Nanobody recognition of the head-to-tail stopper

A surface made mostly of loops presents a mixed chemical problem: nonpolar side chains, charges and exposed backbone lie close together, and a partner must accommodate them all. A nanobody binder faces such a site on its target, the head-to-tail stopper. All structures and changes in binding described here come from computation, not measurement.

Target sequence: MSSRTISVPDIASESPLYEQSKKWLAENGIDENRVPLESVIVVTDESITYERIVLDENGVPVIGNGQYIQRESVTIPKLSAPETFGL

Starting binder: QVQLQESGGGVVGPGGSLRLACAFSGRLYSIDLMAWFRQTPGEERDFVAAILLSDGRTSYGDFVEGRFTITRDNAKNTVNLQMNFLKPEDTADYYCAAIDPRRDRYGFEYWGQGTQVTVSS

Numbering is sequential along each chain, not by antibody convention. Substitutions are always in the binder, and each variant derives from the parent, the best design so far.

The R57->L/I99->V variant is predicted to bind as well as the parent, which is retained. In CDR2, leucine still rests on target G59 but cannot make arginine's hydrogen bond to the target N58 backbone. In CDR3, the shorter valine only grazes target I69. Neither original contact appears essential.

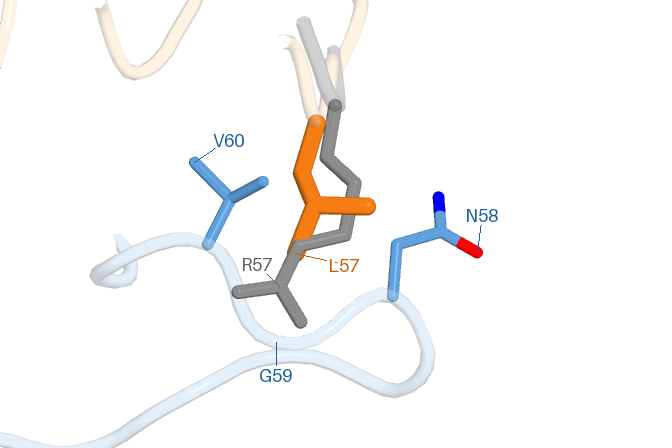
R57->L beside target N58, G59 and V60, with the old side chain gray, the new one orange and target residues blue. Here and below, any dashes link polar atoms that lie close in one sampled model; the text counts only contacts that most of the models share.

R57->I/P101->G/R103->F/Y106->R amounts to a predicted setback. Glycine gives up proline's packing on target P61 and I69, and F103 trades a salt bridge with target D10 for contact with target I53 and P61. I57 loses the bond to target N58, while R106 gains a backbone bond to target I69 but brings like charge near target R71. Lost packing and repulsion may both contribute.

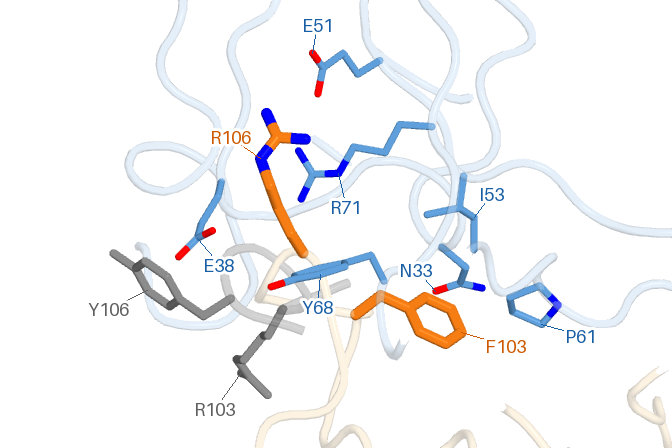
R103->F/Y106->R among target residues including I53, P61, Y68 and R71.

Against the target, D104->S/Y106->D makes for a better predicted binder, and it becomes the parent. Position 104 exchanges packing on target I69 for a backbone hydrogen bond to target R71, while position 106 stays peripheral. The gain comes although binder R105 loses its salt bridge to target E38, and neither CDR3 substitution can be credited alone.

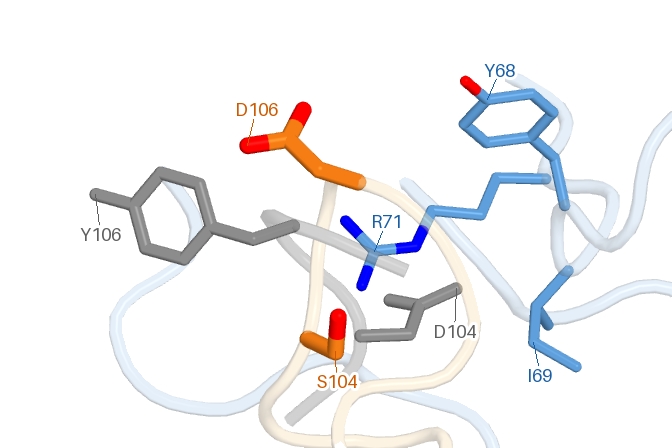
D104->S/Y106->D with target Y68, I69 and R71.

Introducing L52->D/R102->K decreases the predicted affinity. Aspartate abandons the nonpolar contact that L52 of CDR2 makes with target V60 and P61. K102 forms a salt bridge with target E32 but lacks arginine's hydrogen bonds to target Y18 and the backbone of E32 and V35. A lysine amine probably cannot span the acceptors that a broad guanidinium group reaches.

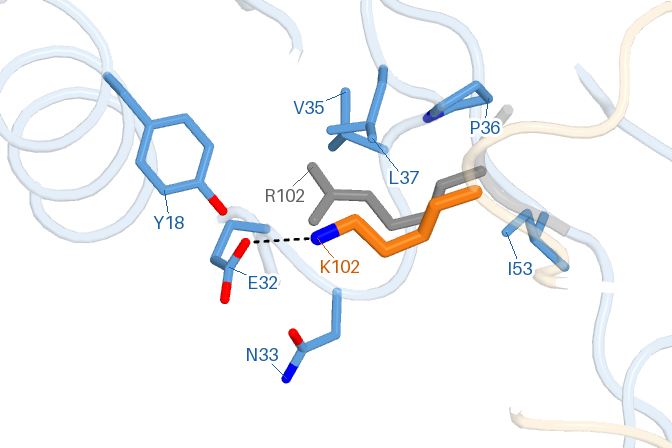
R102->K with target residues including Y18, E32, V35 and L37.

With R57->F/S59->R/P101->I/R103->Y on the binder, computed binding is far below the parent's. R59 forms a salt bridge with target D56, and I101 adds packing on target I53. However, the hydrogen bonds to target N58, the salt bridge to target D10 and the bond from binder R102 to target Y18 disappear, losses that plausibly outweigh the gains.

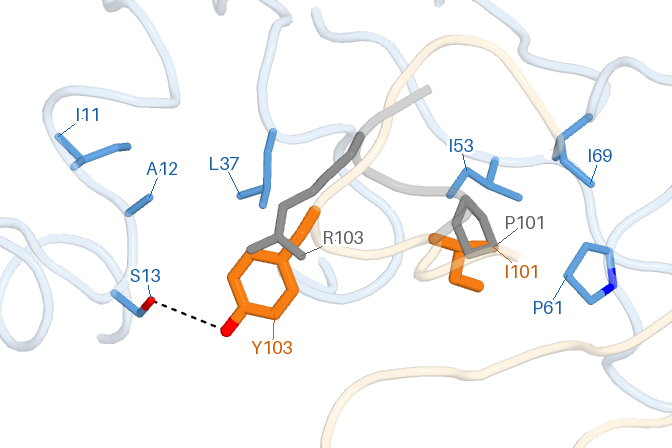
P101->I/R103->Y with target residues including L37, I53 and P61.

For L33->Y/S59->R/R105->K/D106->T, the predicted strength of binding shrinks. In CDR1, tyrosine extends leucine's contact with target P61 to V60, I63 and I69. R59 and K105 pair with target D56 and E38, respectively, although position 59 leaves target V60 and binder T58 loses a backbone bond to target N58. These mostly favorable-looking contacts do not explain the decline.

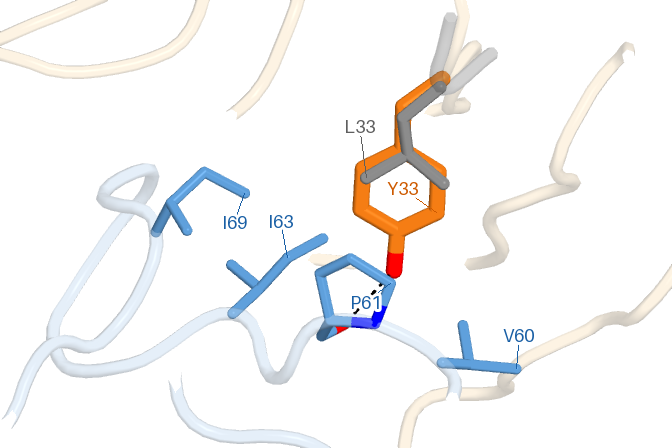
L33->Y against target V60, P61, I63 and I69.

The L28->T/I99->T/D100->K/P101->V variant is modelled as a better binder and becomes the parent. T28 and K100 make no lasting target contact, and T99 only brushes target I69. Valine keeps proline's contact with target P61 and adds I53, so a compact branched group may suit this nonpolar patch. Its contribution is not isolated, and backbone bonds to target N58, Q67 and R71 are lost.

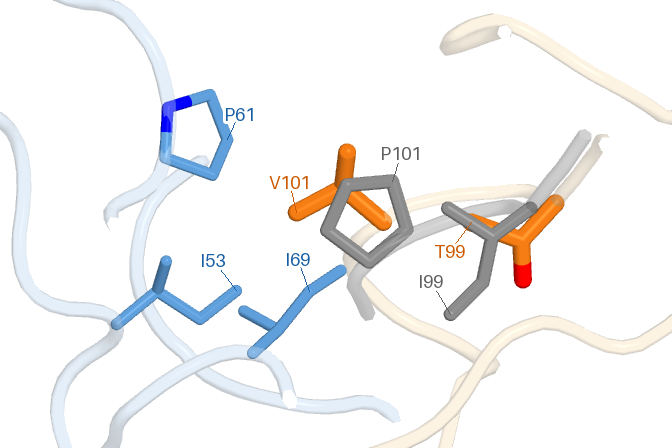
I99->T/P101->V with target I53, P61 and I69.

R57->K/T58->I/R102->M/D106->S is computed to be a setback. Methionine keeps the main-chain pairing with target L37, but its side chain cannot donate arginine's hydrogen bonds to the backbone of target E32 and V35. That is a likely cost, though K57 also loses the bond to target N58.

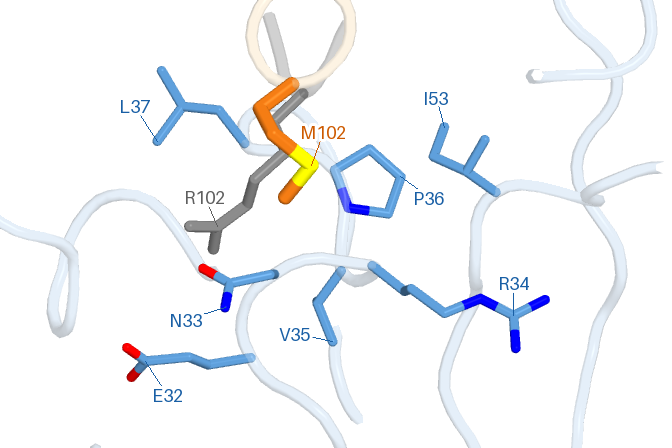
R102->M beside target residues including E32, N33, V35 and L37.

A50->K/V101->I/S104->I/G107->M makes for a far worse predicted binder. K50 reaches target V60 and I63, placing a charge by nonpolar groups, and M107 lies against target Q67 and Y68. I104 takes over contact with target I53 from position 101, while binder R102 loses its bond to target V35 and R103 its salt bridge to target D10. The added bulk seems to displace CDR3.

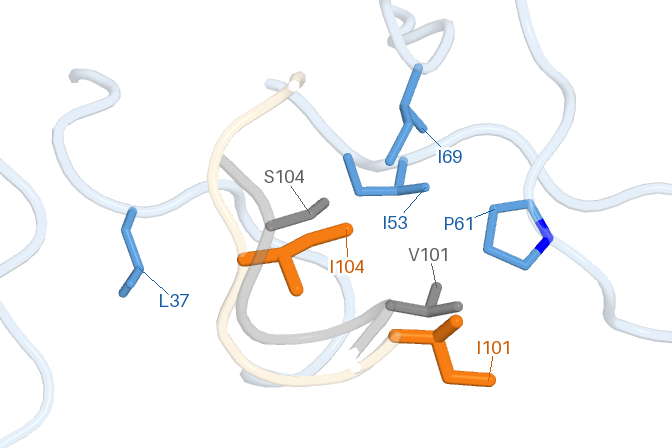
V101->I/S104->I with target L37, I53, P61 and I69, the old binder laid onto the new pose.

Introducing R57->S/S59->R/D106->Y/G107->L lowers the expected affinity. S57 loses the hydrogen bond to target N58, but R59 pairs with target D56, Y106 bonds to target E51 and I69, and L107 meets target Q67 and Y68. The enlarged interface offers no clear reason for the result.

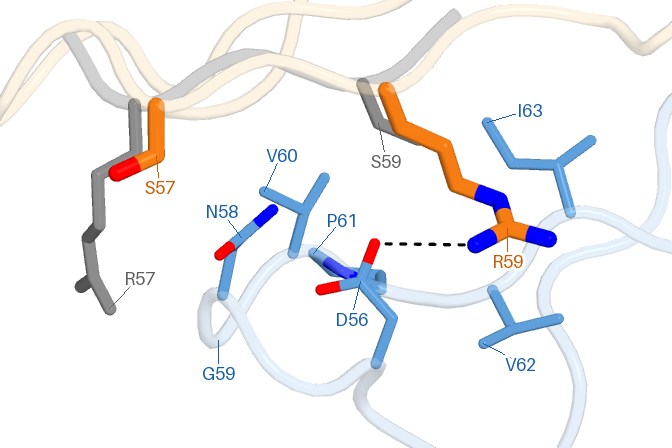
R57->S/S59->R near target residues including D56, N58, V60 and V62.

With L33->F/S59->D/T99->S/D106->K, predicted binding is level with the parent, which stays. Phenylalanine spreads beyond target P61 onto V60, I63 and I69. Meanwhile, D59 replaces a hydrogen bond to target D56 with an encounter between like charges. Better packing and repulsion may cancel.

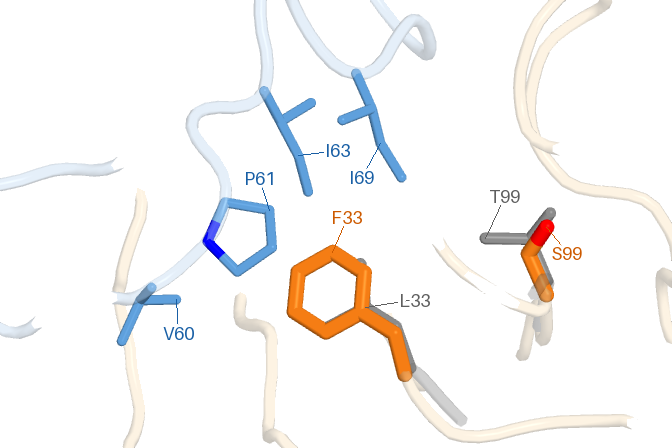
L33->F/T99->S with target V60, P61, I63 and I69.

For S30->E/M34->I, the computed strength of binding persists, and the parent is kept. Neither CDR1 position holds a stable contact with the target before or after substitution, consistent with the neutral result.

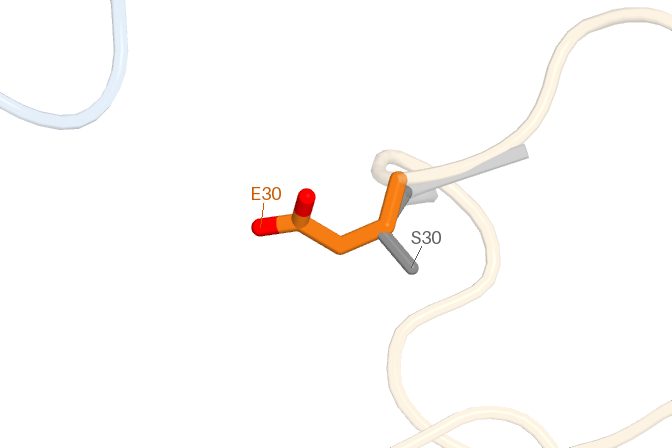
S30->E, with no target residue near enough to be drawn.

The L33->F/M34->I/D55->N/E109->S variant is predicted to bind better and becomes the parent. Of the substituted residues, only F33 engages the target, again extending from P61 across V60, I63 and I69. Its ring plausibly helps, but so might removing negative charges from a binder facing an acidic target. Elsewhere, binder R105 gains packing on target E38, and R103 loses its salt bridge to target D10.

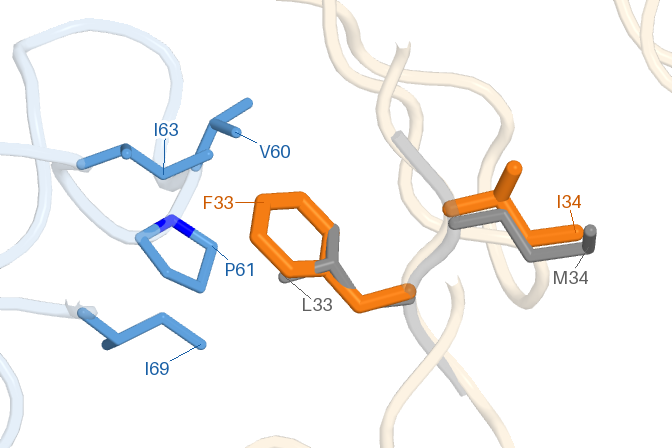
L33->F/M34->I with target V60, P61, I63 and I69.

R102->W/R103->M is a large predicted setback. Tryptophan retains the bond to the target V35 backbone and adds contact with target A12, but loses the bond to target E32. Methionine lies on target L37 as arginine did. The contact changes are modest, so the loss of positive charge may also matter.

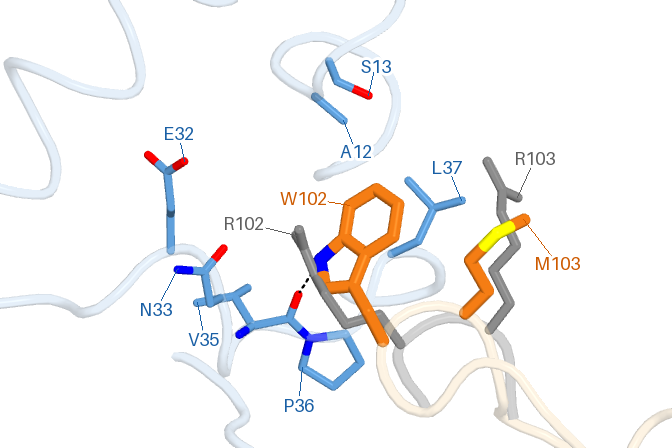
R102->W/R103->M with target residues including A12, E32, V35 and L37.

F33->L/R57->T/T58->G/S59->A makes for essentially unchanged predicted binding, so the parent stays. Leucine gives up target V60 and I63, while T57 settles against target N58 and V60, and binder V101 gains target I69. Either these contacts compensate, or the aromatic ring matters less than its footprint suggests.

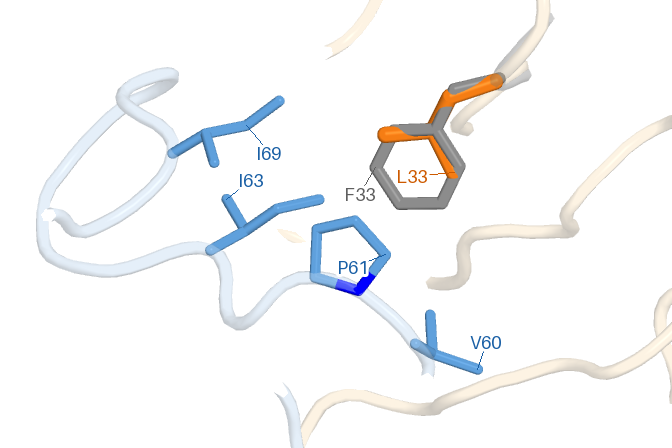
F33->L against target V60, P61, I63 and I69.

Introducing S59->R/R103->K/S104->N/F108->Y decreases the modelled affinity. R59 and K103 form salt bridges with target D56 and D10, respectively, and N104 contacts target I69 and R71. However, position 108 leaves target I63 for Q67, and binder F33 loses target V60. The new ion pairs may not repay the lost nonpolar packing.

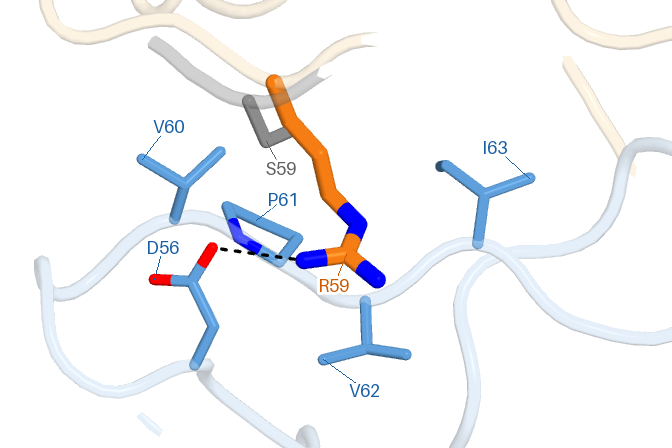
S59->R near target residues including D56, V60 and V62.

With R57->L/S59->G/V101->R/R102->K, predicted binding falls far below the parent's. R101 brings charge against target I53 and loses target P61, while K102 bonds to the backbone of target E32 but not V35. Packing on target V60 from positions 52 and 59 also fades. Both polar and nonpolar recognition appear to suffer.

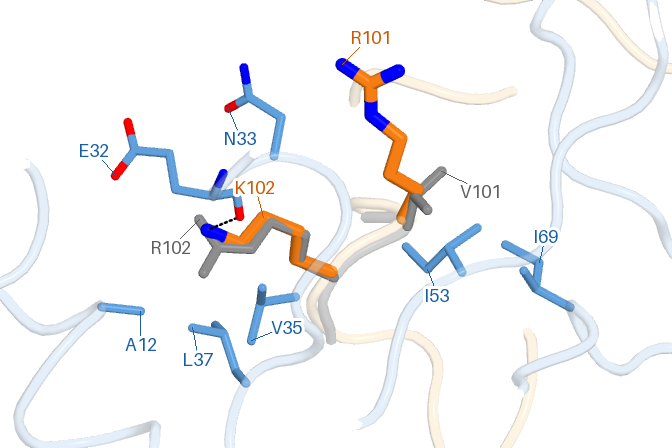
V101->R/R102->K with target residues including E32, V35, L37 and I53.

For R102->W/R103->Y, the expected strength of binding shrinks sharply. Both positions still touch target L37, but tryptophan makes neither of arginine's bonds to the backbone of target E32 and V35. Aromatic bulk seems a poor replacement for charged hydrogen-bond donors here.

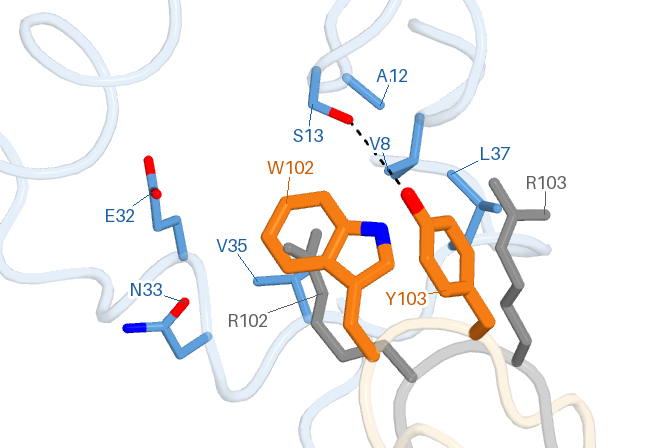
R102->W/R103->Y with target residues including E32, N33, V35 and L37.

The L52->F/S104->N variant is predicted to bind worse than the parent. Phenylalanine covers target V60 and P61 just as leucine does, and N104 adds packing on target I69 and a backbone bond to target R71. The contacts do not account for the decline.

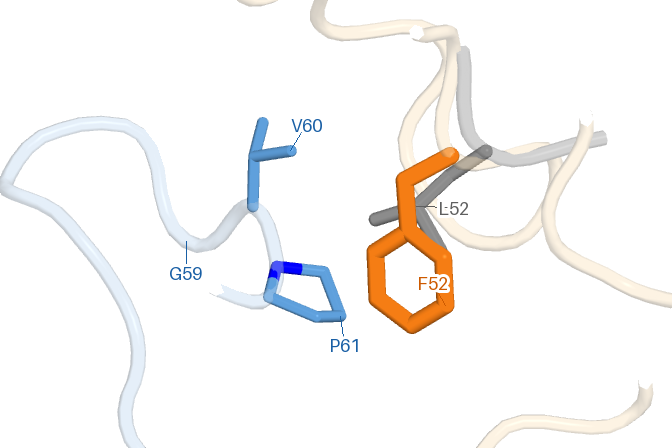
L52->F beside target G59, V60 and P61.

The best design overall carries L28->T/L33->F/M34->I/D55->N/I99->T/D100->K/P101->V/D104->S/Y106->D/E109->S. It is predicted to bind far better than the starting nanobody, and its interface is modelled with confidence.

Final binder: QVQLQESGGGVVGPGGSLRLACAFSGRTYSIDFIAWFRQTPGEERDFVAAILLSNGRTSYGDFVEGRFTITRDNAKNTVNLQMNFLKPEDTADYYCAATKVRRSRDGFSYWGQGTQVTVSS

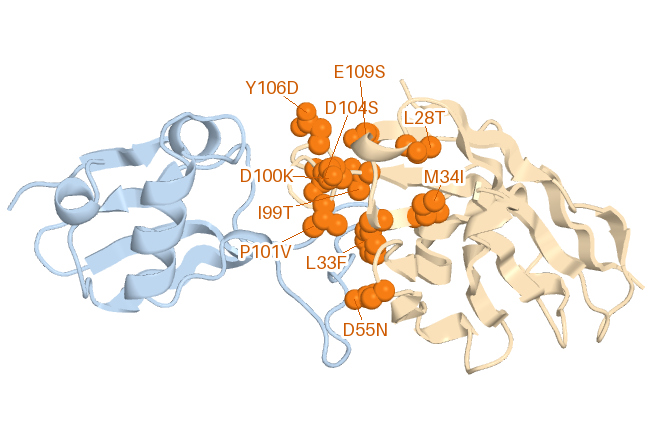
The final complex, with the target pale blue, the binder pale orange and side chains that differ from the start as orange spheres.

The predictions favor a nonpolar face over target I53, V60, P61, I63 and I69. The binder supplies it through F33, L52, V101 and F108, supported by framework F37 and F47, with W111 against target Q67. Position 33 accommodates phenylalanine or leucine, whereas designs fare best with leucine at 52 and valine at 101.

On the polar side, the predictions favor arginine at 102, bonding to the backbone of target E32 and V35, and arginine at 103, lying on target L37. Every variant replacing either fares worse, although none changes it alone. Small residues are favored at 59, 104 and 107. The choices to avoid, as far as these combined substitutions show, are bulk at those positions, charge at 52 or 101, and arginine at 59, whose salt bridge to target D56 always accompanies weaker predicted binding.